# Minibinder variants against a bacterial PIN domain-containing protein

Target sequence: MRLLISDANVLIDIEEGELVPVLFQLPHRIATPDILFFDELESHHPELPEAGLELLPMSGDLIDEAGRQAAVHSAPSRYDMLALVLAREQECVLLTGDNPLRKLASEQGVEVHGTLWLVEQMIGEMLLSRDAARAAYERMRSRGSRLPWEKAFRRLERL

Starting binder: SVKKRLKRMFKEYREDFEELGDEGQEFYDIAEDYLNNDDDDDEAVIDRLFALFEAIAAEFTDPEDQPVLEFAGYAAASLRFLAAPP

Structure prediction before any mutation:
Amino acid sequence: MRLLISDANVLIDIEEGELVPVLFQLPHRIATPDILFFDELESHHPELPEAGLELLPMSGDLIDEAGRQAAVHSAPSRYDMLALVLAREQECVLLTGDNPLRKLASEQGVEVHGTLWLVEQMIGEMLLSRDAARAAYERMRSRGSRLPWEKAFRRLERL
Amino acid sequence: SVKKRLKRMFKEYREDFEELGDEGQEFYDIAEDYLNNDDDDDEAVIDRLFALFEAIAAEFTDPEDQPVLEFAGYAAASLRFLAAPP
């Protein structure tokens, strides 16, 4: 239904929460730039494409645009700039929890959501119970994910 | 990795580059050598790749040439991206 372009950290959060099968049951296309996958995700997360992650090639012009923006905006990583530039070109959602990237994306008119939003989409689609979401957040926390945990559990209680 | 994938993709496009004349063959040869060796001057090689890409893209405008030209542009841009400091 919708195309969502993800940075590496959101995908890692989902994997650490053991939510990868649920992620790809959402009525969305979930993608990341191919360069980002091969250099940041492939070595430790090689199963993501088989699970449903789309790897999108970028034209040379878009890759160069990401490089130019990365030279000006030091806080987001260079690979994160690929995701932003791709999401902007595709006029689709960018998935990130990185505050500098969220701020830059918003300034460029790109719709931004994070890991909490994704989990709440899973609950809203009846693919994940509230109790299962709580357990996933606990797994993410125990495995080192850096999310706003008080906010995450509070929002979960209000669903 | 991206470099490993580019090595594989260049092999798949080898004959297509041969059809882009001397400058296409030079693009292929320089890129393949760069991908197999770590001691080259990144800036000089990448600058040469872009110069060659611009030349072959300007000369070869037939629709049959566009897939290899799109790959060439993608490859040069990817290598520049990877060579830049983090």

All structures and binding outcomes here were computed, and none has been measured.

## 1. Arg5→Phe + Leu82→Met

The binder was changed by Arg5→Phe + Leu82→Met, and predicted binding was impaired. Binder Arg5, in helix 1, had rested against target Phe38, whereas neither new side chain held a steady contact. Helix 1 apparently shifted: its Arg8 and Glu12 met target Phe38 and its Lys11 paired with target Glu42, while binder Ser1 and Val2 lost their backbone hydrogen bonds. The starting binder remained the working design.

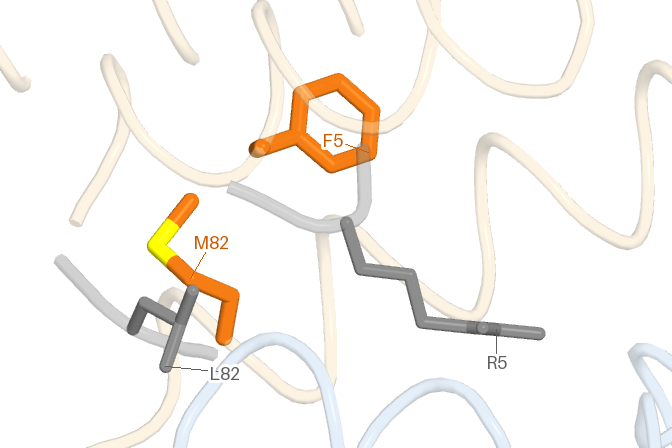
Arg5→Phe + Leu82→Met, old binder laid onto the new pose, with old side chains gray and new ones orange; target residues, blue in close-ups, are too distant to appear. Each close-up shows one of several predicted models, with close polar atoms joined by dashes; the text goes by what most predictions agree on, which may be fewer bonds.

## 2. Phe81→Asp + Leu82→Asp

Phe81→Asp + Leu82→Asp greatly weakened the modelled interaction and was dropped. Binder Phe81, in helix 4, had nestled among target Ile35, Ile63, Arg78, Tyr79 and Leu82, while binder Leu82 only grazed the target. The variant could not be placed reliably, plausibly because burying a carboxylate in that largely hydrophobic pocket is costly.

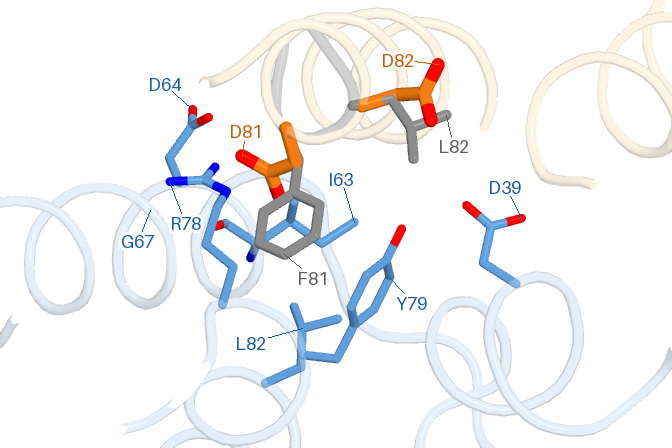
Phe81→Asp + Leu82→Asp laid onto the earlier pose, with target Asp39, Ile63, Arg78, Tyr79 and Leu82.

## 3. Arg80→Asn + Phe81→Met

The Arg80→Asn + Phe81→Met variant's predicted affinity was far below the working design's. Binder Arg80 had formed a salt bridge with target Asp64, which the shorter, neutral asparagine hardly reached. Binder Met81 stayed in the pocket but lost target Tyr79 and the backbone hydrogen bond to target Arg78. Either swap could have been responsible, and neither was kept.

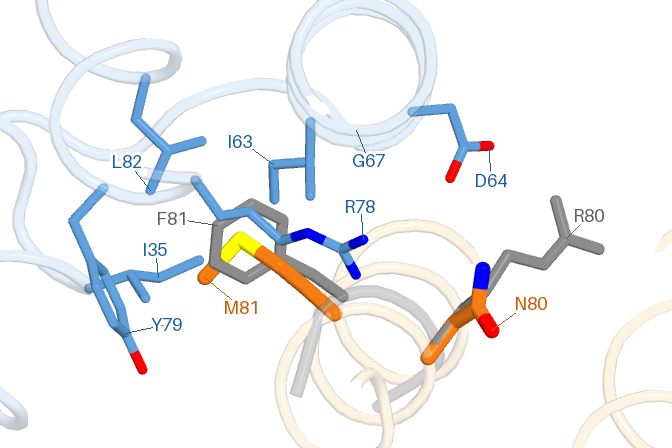
Arg80→Asn + Phe81→Met, with target Ile35, Ile63, Asp64, Arg78 and Tyr79.

## 4. Ser78→Gly + Arg80→Tyr

Ser78→Gly + Arg80→Tyr brought a large drop in computed binding and was discarded. Binder Ser78 had only brushed target Ile35 and Ile63, and no dependable pose emerged to show the new contacts. Tyrosine removed the positive charge facing target Asp64, and glycine may have loosened helix 4.

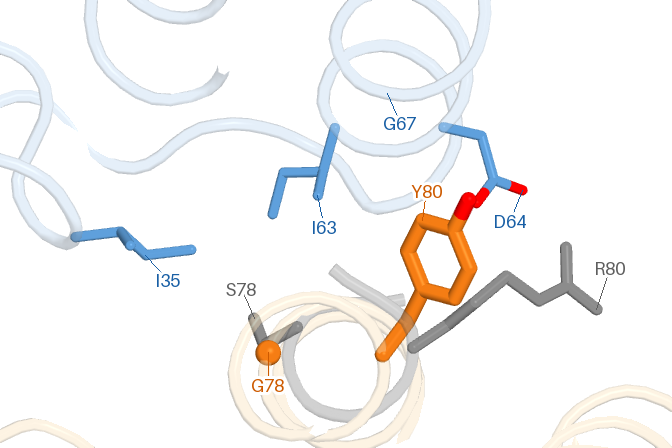
Ser78→Gly + Arg80→Tyr, with target Ile35, Ile63, Asp64 and Gly67.

## 5. Ala77→Val + Phe81→Tyr

Ala77→Val + Phe81→Tyr severely weakened the predicted interaction, so the working design stood. Binder Ala77 had lain against target Gly60 and Ile63, where a branched valine might not fit, and tyrosine added a hydroxyl to the binder's pocket-filling ring. With the variant's pose uncertain, both explanations remained tentative.

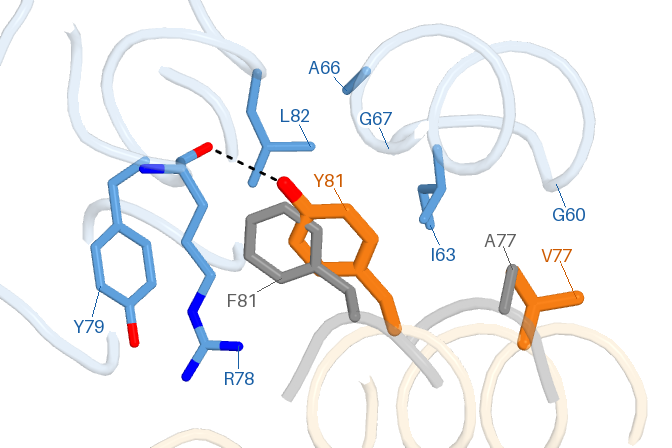
Ala77→Val + Phe81→Tyr, with target Gly60, Ile63, Arg78, Tyr79 and Leu82.

## 6. Val2→Met + Arg5→His

With Val2→Met + Arg5→His, expected affinity was higher, and this variant became the working design. Binder Val2 had touched target Ile35 and Asp39. The longer methionine lay against target Ile35 and Phe38, arguably better partners for a nonpolar chain, and kept the backbone hydrogen bond to Asp39. Binder His5 preserved the contact with target Phe38, and binder Tyr74 gained one with target Pro57. The swaps' contributions could not be separated.

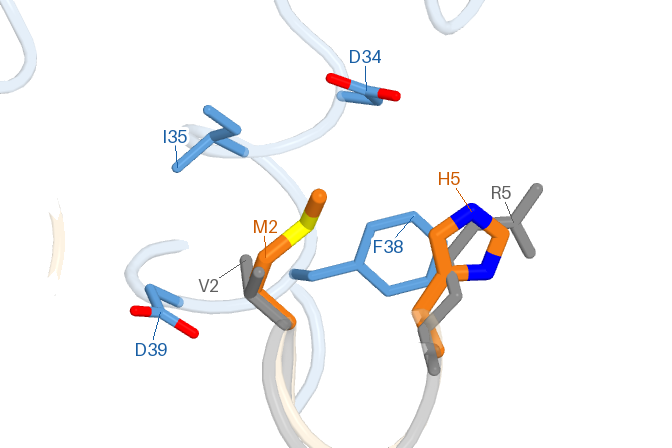
Val2→Met + Arg5→His, with target Asp34, Ile35, Phe38 and Asp39.

## 7. Phe50→Met + Ala77→His

After Phe50→Met + Ala77→His, modelled binding declined, and the pair was dropped. In helix 3, binder Met50 lost phenylalanine's faint contact with target Asp64. Binder His77 still met target Gly60 and Ile63 and added a hydrogen bond to Asp64, but binder Tyr74 came off target Ile63. The imidazole's bulk may have cost more than its new bond returned.

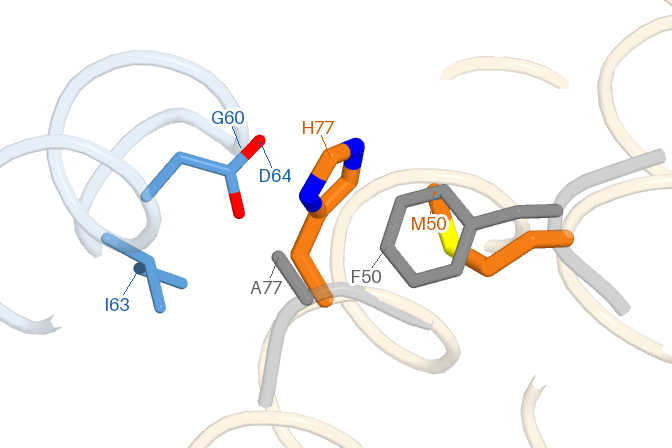
Phe50→Met + Ala77→His, with target Gly60, Ile63 and Asp64.

## 8. Leu82→Phe + Pro86→Ala

Leu82→Phe + Pro86→Ala weakened the computed interaction and was not retained. Binder Phe82 pressed against target Ile35, Asp39 and Tyr79, which leucine had only skimmed, while binder Ala86, like the terminal proline, scarcely met target Arg78. However, binder Phe81 lost target Ile35 and binder Tyr74 lost target Pro57, suggesting that the added ring displaced established contacts.

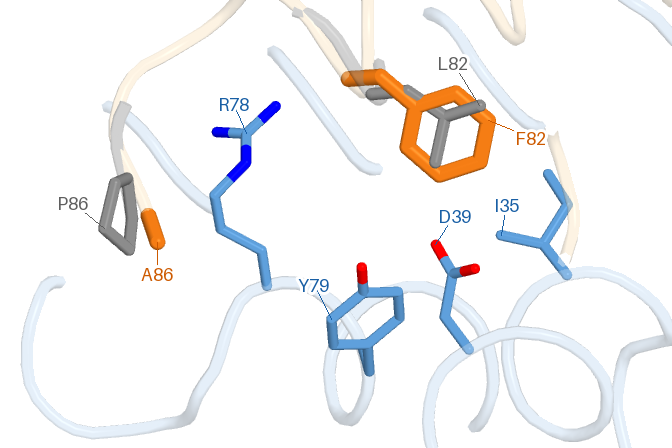
Leu82→Phe + Pro86→Ala, with target Ile35, Asp39, Arg78 and Tyr79.

## 9. Tyr74→Phe + Phe81→Tyr

Predicted affinity for Tyr74→Phe + Phe81→Tyr was much lower than for the working design, which stayed. Without its hydroxyl, binder residue 74 lost the hydrogen bond to target Asp34; it also left target Pro57, keeping only Ile63. Binder Tyr81 hydrogen-bonded to the backbone of target Arg78 but traded target Ile35 and Tyr79 for Ala66 and Gly67, perhaps repositioning to accommodate its hydroxyl.

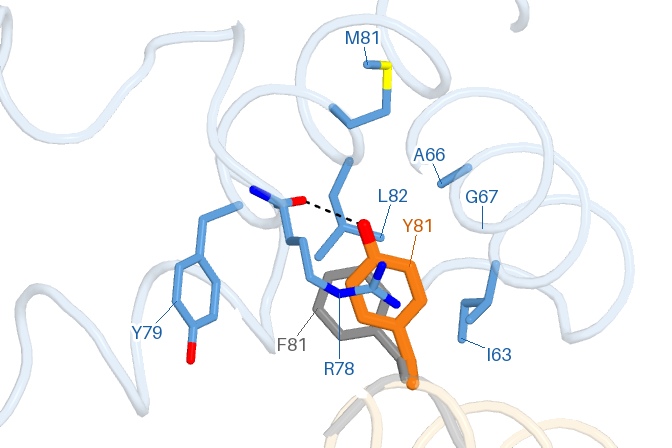
Phe81→Tyr, with target Ile63, Ala66, Gly67, Arg78, Tyr79 and Leu82.

## 10. Phe50→Lys + Ala77→Ser

The binder received Phe50→Lys + Ala77→Ser, predicted binding was enhanced, and both swaps entered the working design. Binder Lys50 formed a salt bridge with target Asp64, which phenylalanine had merely grazed. Binder Ser77 kept alanine's fit against target Gly60 and Ile63 while adding hydrogen bonds to the Gly60 backbone and to Asp64. Together they seemed to satisfy this acidic patch without crowding it.

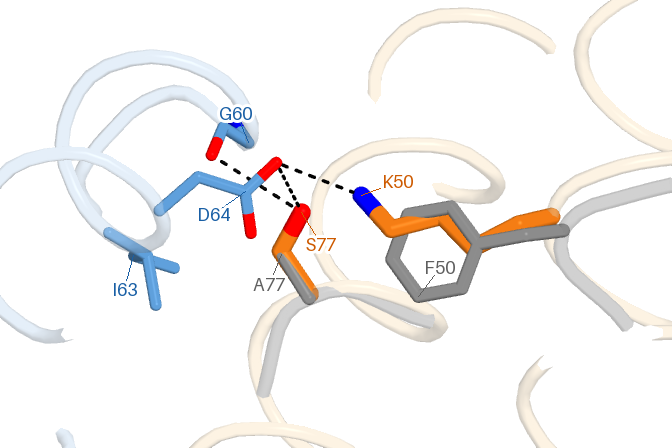
Phe50→Lys + Ala77→Ser, with target Gly60, Ile63 and Asp64.

## 11. Ser1→Trp + Ala84→Asp

Ser1→Trp + Ala84→Asp weakened the modelled interaction and was set aside. Binder Trp1 kept serine's backbone hydrogen bond to target Glu42 and added one to the backbone of target Phe38. In the C-terminal loop, binder Asp84 stayed as marginal to target Arg78 as alanine had been. These contacts did not explain the decline.

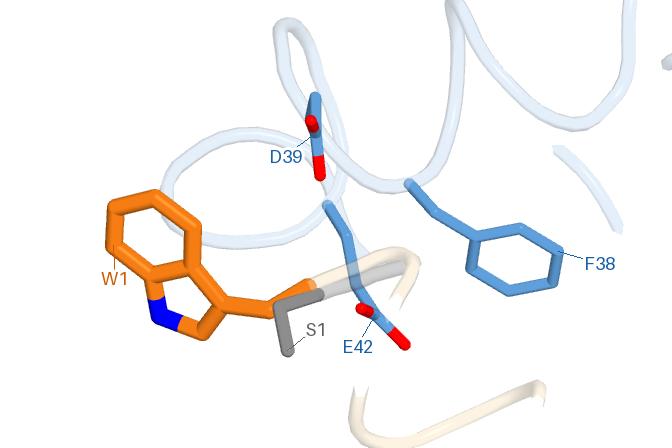
Ser1→Trp, with target Phe38, Asp39 and Glu42.

## 12. Glu15→Lys + Phe53→His

The Glu15→Lys + Phe53→His variant's expected affinity was about the same, so the working design was unchanged. These binder positions, in helices 1 and 3, had no lasting target contact before or after, which probably explained why even a charge reversal mattered little.

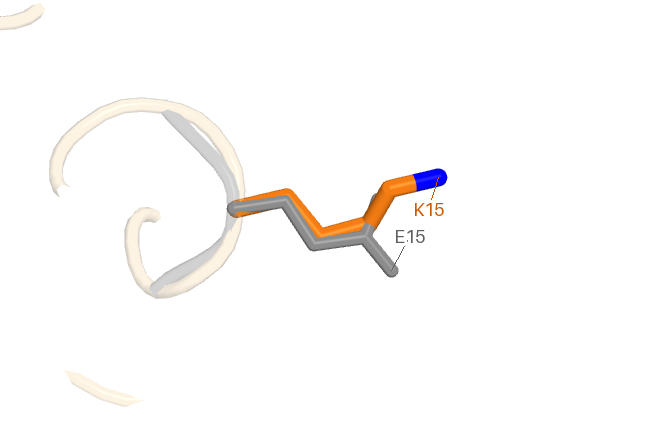
Glu15→Lys, with no target residue near enough to draw.

## 13. Ser77→Tyr + Pro86→Lys

Ser77→Tyr + Pro86→Lys led to a steep fall in computed binding and was dropped. Binder Tyr77 lay against target Gly60, Ile63 and Asp64 without either of serine's hydrogen bonds. Binder Lys50 lost its salt bridge and binder Tyr74 lost target Ile63, consistent with a large ring wedging the surfaces apart. Binder residue 86 remained peripheral, brushing target Arg78 and now Tyr79.

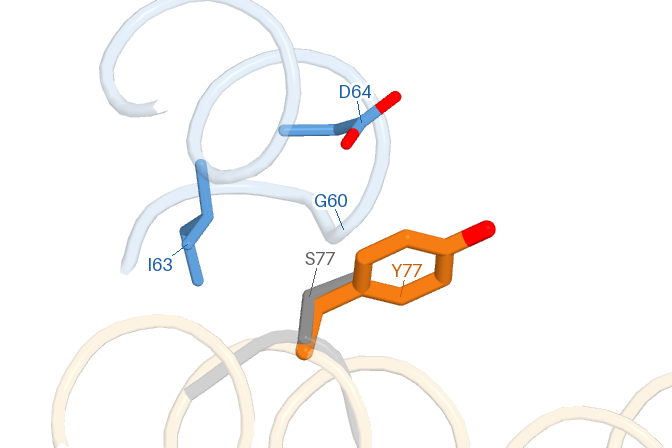
Ser77→Tyr, with target Gly60, Ile63 and Asp64.

## 14. Phe81→Leu + Pro85→Asp

Phe81→Leu + Pro85→Asp weakened the predicted interaction and was not carried forward. Binder Leu81 kept most pocket contacts but missed target Tyr79, possibly for lack of a broad ring, and binder Asp85 lost proline's light touch on target Arg78. Binder Leu82 and Ala84 gained backbone hydrogen bonds to that arginine, while binder Tyr74 left target Pro57.

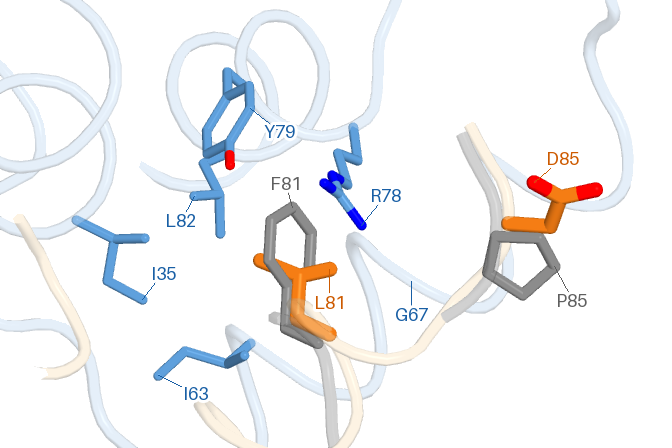
Phe81→Leu + Pro85→Asp, with target Ile35, Ile63, Arg78, Tyr79 and Leu82.

## 15. Ala58→Asp + Glu70→Asp

With Ala58→Asp + Glu70→Asp, modelled affinity roughly matched that of the working design, which was retained. Neither binder position, in helices 3 and 4, engaged the target steadily with either side chain. Binder Phe81 picked up a contact with target Gly67, to no evident benefit.

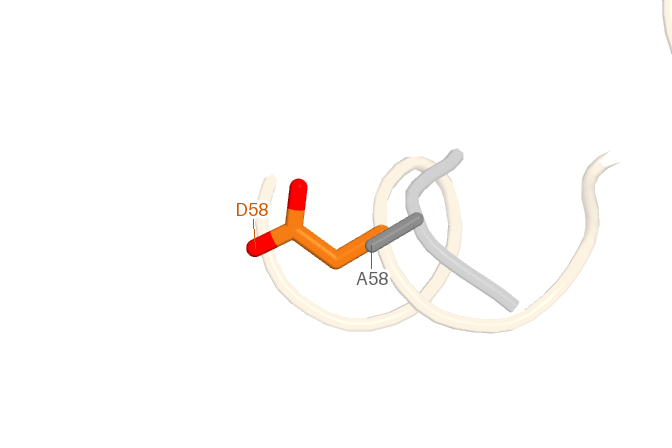
Ala58→Asp, with no target residue in range.

## 16. Lys3→Leu + Pro67→Asp

The binder was altered by Lys3→Leu + Pro67→Asp, with essentially no net effect on predicted binding, and the swaps were not adopted. Both positions, in helices 1 and 4, lacked persistent target contacts before and after, so their chemistry probably had little bearing on the interface.

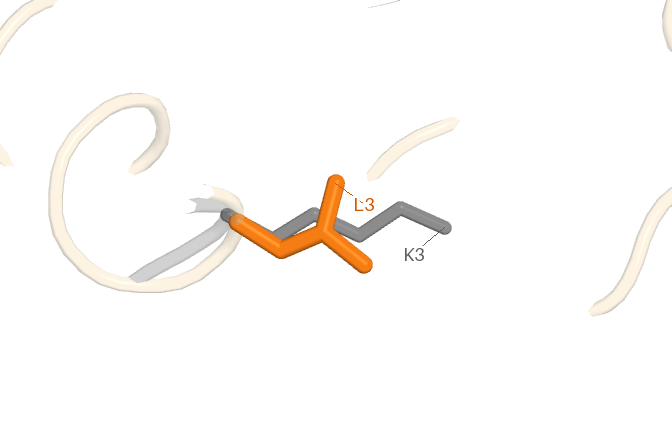
Lys3→Leu, with no target residue close enough to show.

## What the target wants from a binder

The best design was variant 10, carrying Val2→Met + Arg5→His + Phe50→Lys + Ala77→Ser. It was predicted to bind better than the starting binder, with a confidently modelled interface.

Final binder: SMKKHLKRMFKEYREDFEELGDEGQEFYDIAEDYLNNDDDDDEAVIDRLKALFEAIAAEFTDPEDQPVLEFAGYAASSLRFLAAPP

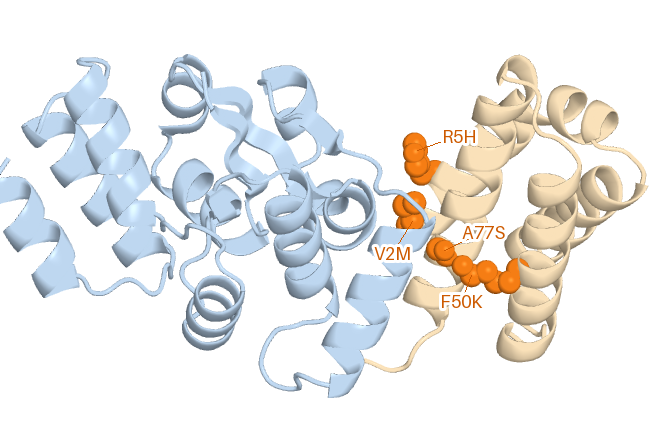
The whole final complex, target pale blue and binder pale orange, with side chains that differ from the start as orange spheres.

Because swaps came in pairs, the preferences at single positions were inferred. In helix 4 of the binder, the predictions favored phenylalanine at 81, filling the pocket of target Ile35, Ile63, Arg78, Tyr79 and Leu82, and tyrosine at 74, hydrogen-bonding to target Asp34 beside Pro57 and Ile63. They favored a small hydrogen-bonding serine at binder position 77, against target Gly60, and a positive charge facing target Asp64, supplied by binder Lys50. At the binder's N-terminus, they favored nonpolar Met2 on target Ile35 and Phe38, His5 on Phe38, and backbone hydrogen bonds to target Asp39 and Glu42.

On the binder, the predictions argued against anything bulkier than serine at 77, replacing Phe81 or Arg80, removing the Tyr74 hydroxyl, and adding a ring at 82 that might displace existing contacts.